Client: The target is a NIPSNAP domain-containing protein from a Chloroflexota bacterium: MIAQLRVYTINLGQMDAWLKIFHAEAMPLIRKHGMDVDGMWTDLPRERFIWFRTYQDEADMERRDAAFYGDPEWLELMDRIRAHEAHREITIVRQVSILS

The starting antibody Fv, numbered sequentially along its heavy (H:) and light (L:) chains, is: VH: EVQLVESGGGLVQPGGSLRLSCAASGFTFSSSYMHWVRQSPGKGLEWVARINFSGTSKRYADSVKGRFTISADTSKNTAYLQMNSLRAEDTAIYYCSRLLPVTDDGFGYWGQGTLVTVSS VL: DIQMTQSPILLSASVGDRVTITCRASQDINSWLAWYQQRTNGSPRLLIYSANSLQSGVPSRFSGSRSGTDFTLTISSLQPEDIADYYCQQALKTPYTFGAGTKVEIK

Consultant: All structures and changes in binding here are predictions, not measurements.

Client: If we introduce H:D105E, should we expect the binder to improve?

Consultant: Yes, improvement is expected, and this becomes the working design. In CDR-H3, both aspartate and glutamate form a salt bridge with R88 on a target strand. The longer glutamate may reach it more comfortably.

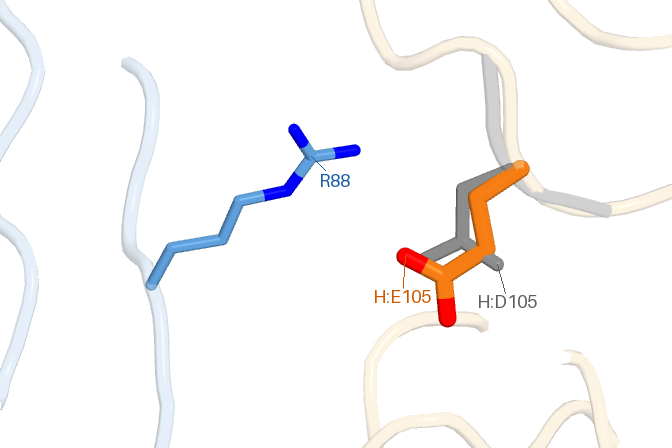
H:D105E beside target R88, with the old side chain gray, the new one orange and target residues blue. Throughout, dashed lines are the polar contacts of just the one model drawn; some don't hold up in repeat predictions, and the text doesn't count them.

Client: Is L:Y96W harmful or helpful?

Consultant: Helpful, by the prediction, so it stays. The CDR-L3 tyrosine only grazes target M78 and R82, whereas tryptophan packs against M78. Its larger ring probably covers that helical methionine better, although H:Y33 loses contact with target L75.

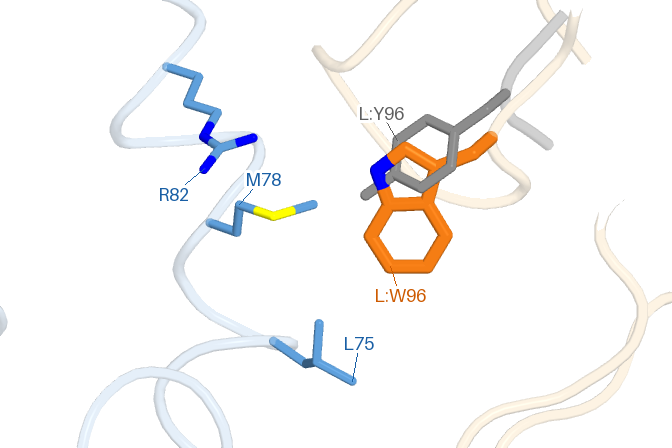
L:Y96W with target L75, M78 and R82.

Client: Briefly: H:D104F and binding?

Consultant: Predicted to impair it, so aspartate stays. Phenylalanine keeps this CDR-H3 position's packing on target Y69 and backbone hydrogen bond to R82, but loses the R82 salt bridge and the hydrogen bond to W74. H:V102 also loses backbone bonds and L:W96 leaves M78, which new H:Y33 contacts apparently cannot offset.

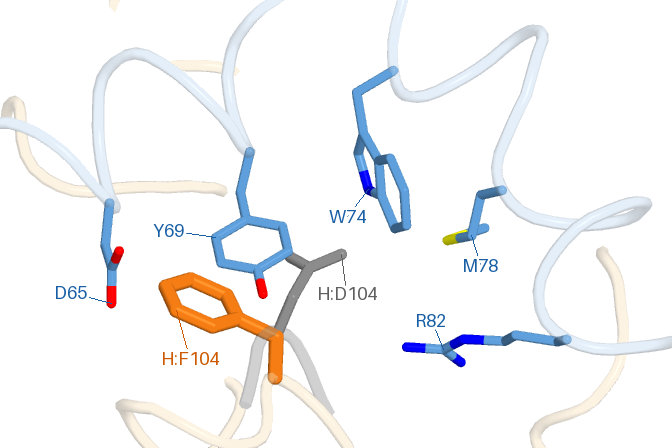
H:D104F with target D65, Y69, W74, M78 and R82.

Client: Does L:S31Y disrupt the binder's association with the target?

Consultant: Yes, in the model, and we keep serine. Tyrosine retains the backbone pairing of CDR-L1 with target A86 and packs on A86 and H87, but loses serine's additional hydrogen bond to A86. Neighbouring L:N30 loses three bonds to the target backbone, suggesting that the ring unsettles the loop.

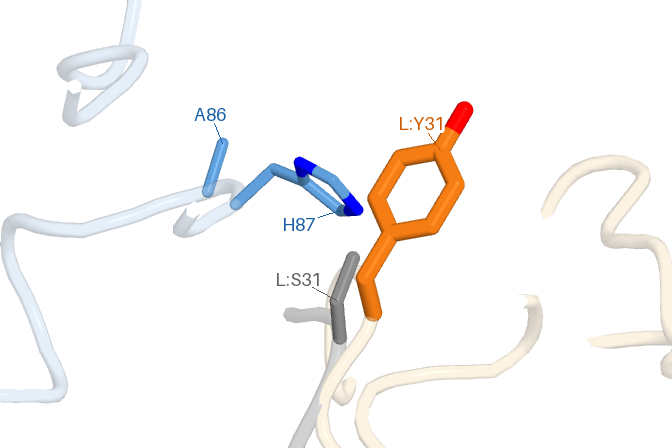
L:S31Y with target A86 and H87.

Client: Categorise L:L92V: affinity-enhancing, affinity-reducing or affinity-neutral.

Consultant: Affinity-reducing, as predicted, so it is dropped. The CDR-L3 leucine rests against target R82, while the shorter valine hardly reaches R82 or D79. L:K93 also loses its packing on D79. Contact seems to be given up with nothing in return.

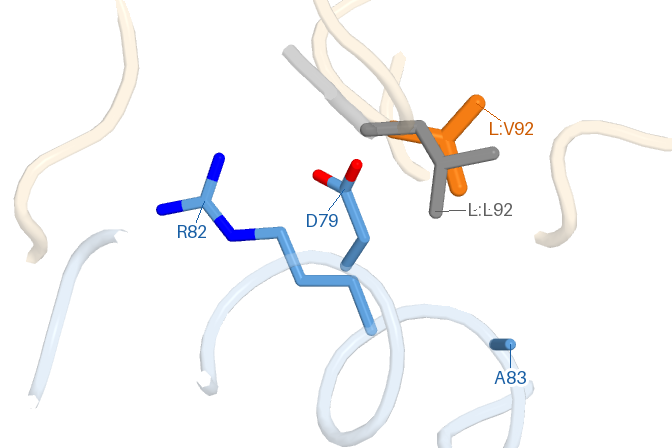
L:L92V with target D79, R82 and A83.

Client: Does H:D104N leave binding unchanged?

Consultant: No, predicted binding goes down, and aspartate stays again. Asparagine is nearly the same size and keeps the Y69 packing and R82 backbone bond, yet loses the same two side-chain interactions as phenylalanine. That points to the charged carboxylate as the useful feature.

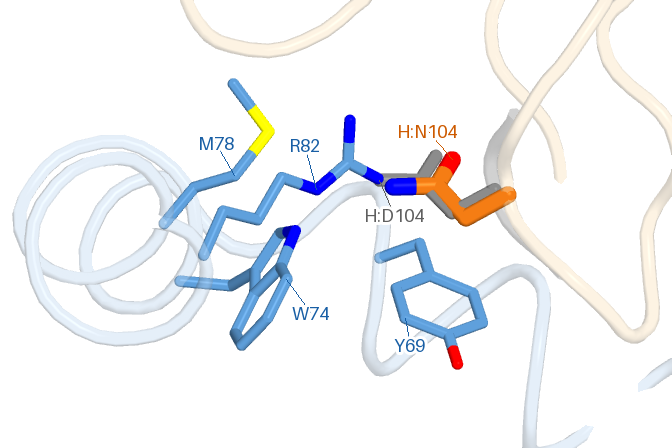
H:D104N with target Y69, W74, M78 and R82.

Client: Should we expect an improvement from H:L100Q+L:L92G?

Consultant: Yes, one is expected, and both enter the working design. H:100 in CDR-H3 has no consistent target contact before or after. Glycine at L:92, like valine, gives up the R82 packing and L:K93's contact with D79, but now L:T94 gains backbone and side-chain hydrogen bonds to target D79. Glycine's flexibility might allow this, though neither substitution can be credited alone.

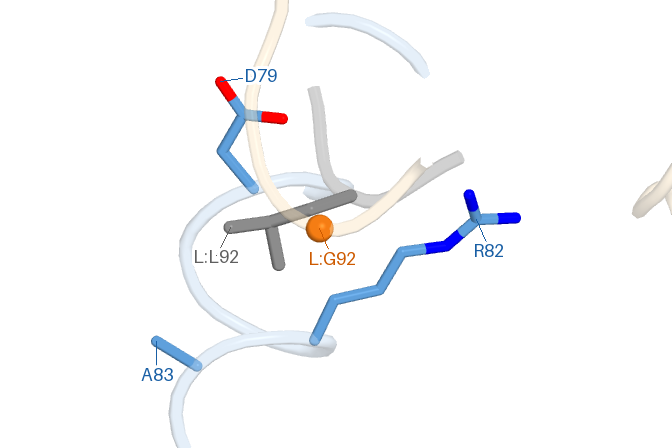
L:L92G with target D79, R82 and A83.

Client: Is H:S32T harmful or helpful?

Consultant: Neither, going by the prediction, so serine remains. In CDR-H1, serine packs against target Y69, while threonine only brushes A66. H:R59 gains a salt bridge with target E76, which may balance the loss.

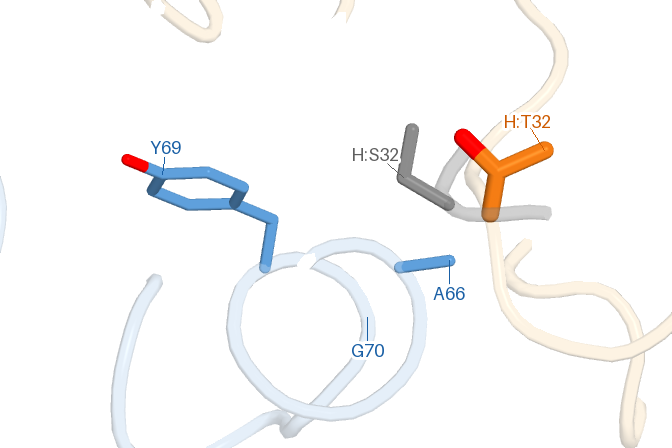
H:S32T with target A66, Y69 and G70.

Client: Briefly: H:S31W and binding?

Consultant: No real effect is predicted, and it is not adopted. Serine and tryptophan both merely skim target A66, though H:S32 gains packing there. The big ring apparently finds nothing to fill.

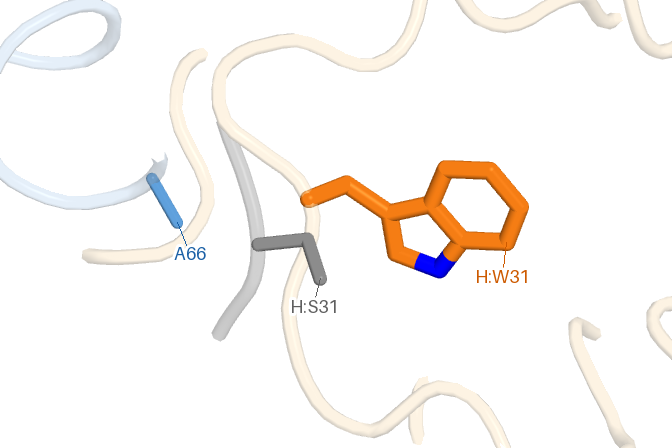
H:S31W with target A66.

Client: Does H:F53Y+H:E105R disrupt association?

Consultant: Yes, severely in the prediction, so both are discarded. H:F53 in CDR-H2 has no regular target contact, whereas H:E105 pairs with target R88. The variant has no reliable pose, so its contacts are unknown. Repulsion between the arginines is plausible, but the substitutions are not separated.

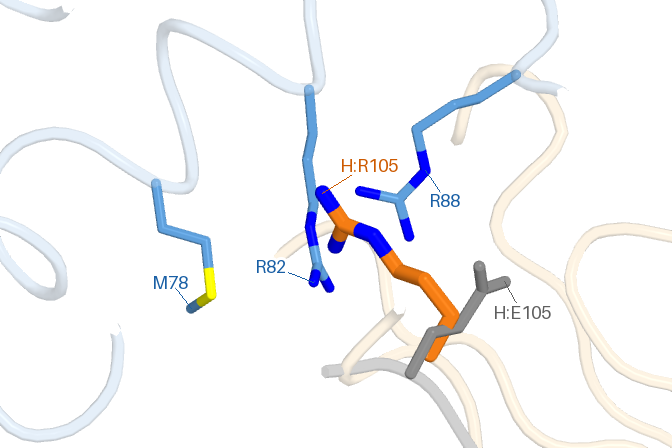
H:E105R, with the variant laid onto the earlier design's pose, near target M78, R82 and R88.

Client: How would you categorise H:S30W?

Consultant: Affinity-neutral, as computed, so the working design stands. Like its CDR-H1 neighbour, this position makes only glancing contact with target A66 with either side chain. It probably lies too far out for bulk to matter.

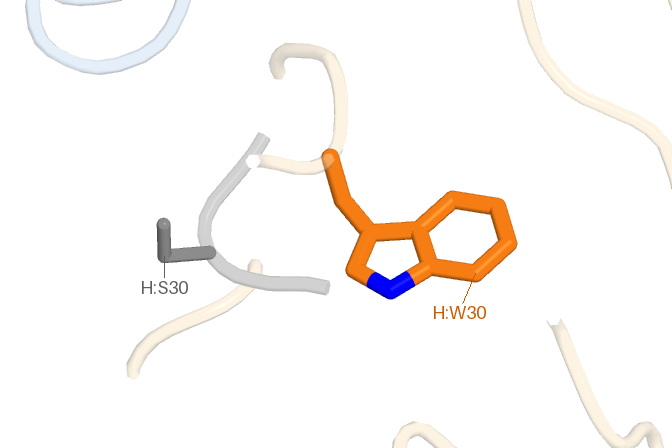
H:S30W, with the old binder laid onto the new pose and no target residue close enough to draw.

Client: Does H:S57A leave binding unchanged?

Consultant: No, modelled binding goes up, and we carry it forward. Both residues pack on target P72 from CDR-H2, and a methyl group may suit proline's nonpolar ring better than a hydroxyl does. The H:R59 salt bridge to E76 appears too, but it also accompanies the neutral H:S32T, so it is a doubtful explanation.

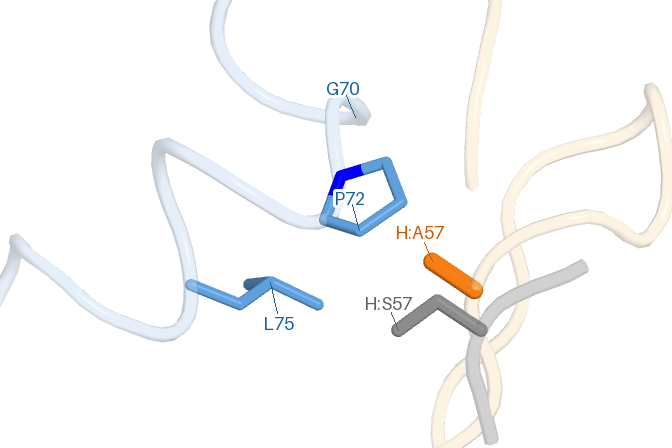
H:S57A with target G70, P72 and L75.

Client: If we introduce L:N30I, should the binder improve?

Consultant: No, expect a steep decline, so asparagine stays. Its amide hydrogen-bonds to target N11 and the backbones of R82, A83 and E85, where a helix ends. Isoleucine packs on A83 and A86 but cannot replace those bonds. The L:S31 backbone pairing with A86 and the H:D104 bond to W74 go too, suggesting a wider loosening.

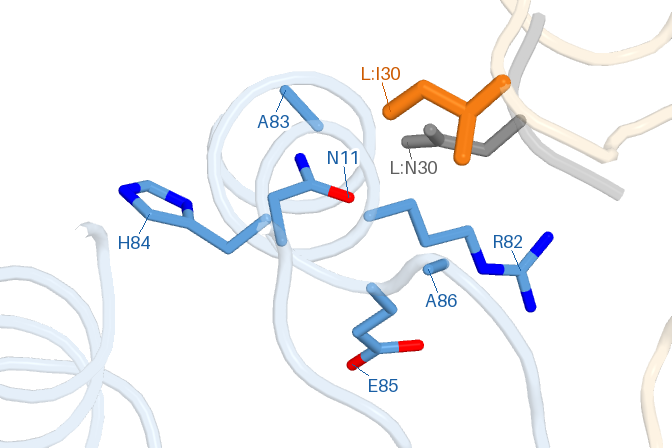
L:N30I with target N11, R82, A83, H84, E85 and A86.

Client: Is H:R98P+L:W32G harmful or helpful?

Consultant: Very harmful, the prediction says, and neither is kept. H:R98 forms a salt bridge with target E62, while L:W32 packs on R82, E85 and R88 and hydrogen-bonds to the R82 backbone. No trustworthy pose emerges for the variant. Proline could distort CDR-H3 and glycine removes a broad packing surface, so either or both may be responsible.

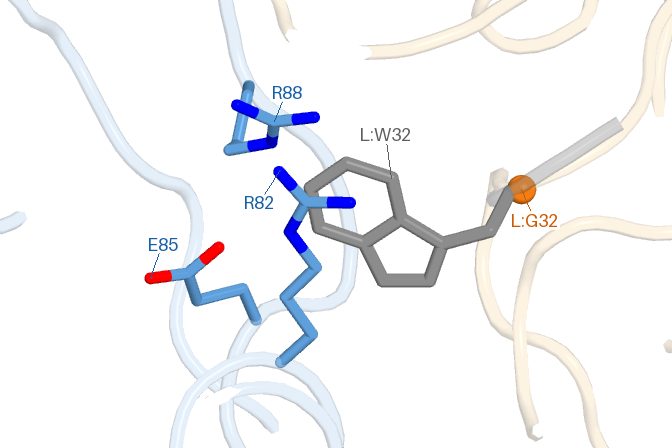
L:W32G with target R82, E85 and R88.

Client: Briefly: H:Y33T and binding?

Consultant: Predicted to improve it, so it joins the working design. The CDR-H1 tyrosine lies against target A66, Y69 and G70, while threonine packs on L75 instead. H:D104 loses its R82 salt bridge, and H:R59 and L:T94 lose packing on L75 and D79 respectively. These contacts do not explain the gain.

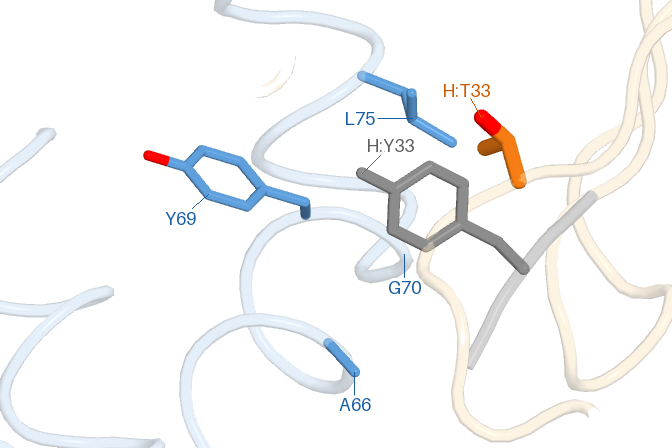
H:Y33T with target A66, Y69, G70 and L75.

Client: Which design is best overall?

Consultant: The one carrying H:Y33T+H:S57A+H:L100Q+H:D105E+L:L92G+L:Y96W. It is predicted to bind far better than the start, with a confidently modelled interface.

Its sequence is: VH: EVQLVESGGGLVQPGGSLRLSCAASGFTFSSSTMHWVRQSPGKGLEWVARINFSGTAKRYADSVKGRFTISADTSKNTAYLQMNSLRAEDTAIYYCSRLQPVTDEGFGYWGQGTLVTVSS VL: DIQMTQSPILLSASVGDRVTITCRASQDINSWLAWYQQRTNGSPRLLIYSANSLQSGVPSRFSGSRSGTDFTLTISSLQPEDIADYYCQQAGKTPWTFGAGTKVEIK

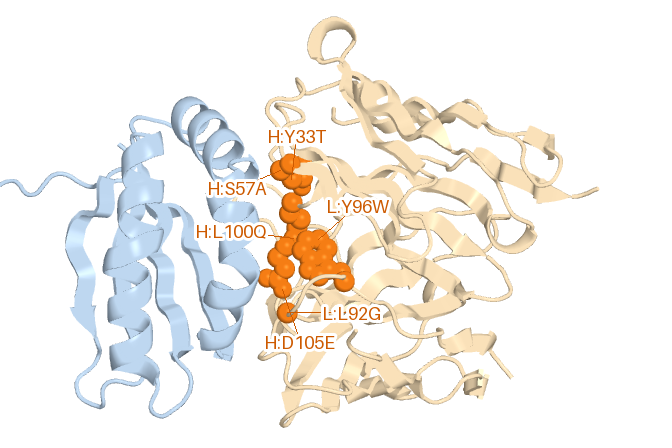
The final complex, with the target pale blue, the binder pale orange and side chains that differ from the start as orange spheres.

Client: What does this target want from a binder?

Consultant: The predictions favor precise polar contacts around target R82 to R88. That means asparagine at L:30 and a small serine at L:31 to bond with the backbone, and glutamate at H:105 facing R88. Aspartate is preferred at H:104, although the final model lacks its salt bridge, so charge pairing may not be the whole reason. L:W32 covers both arginines, and H:V102 packs on target Q4, M61 and I92, but neither is varied alone.

Along the target's helices, the predictions favor tryptophan at L:96 against M78, alanine at H:57 against P72 and threonine at H:33 against L75. Glycine at L:92, together with glutamine at H:100, accompanies bonding from L:T94 to D79.

They argue against hydrophobic or bulky replacements at L:30 and L:31, uncharged residues at H:104, valine at L:92 and, less certainly, a positive charge facing R88. Extra bulk at H:30 or H:31 brings no predicted benefit.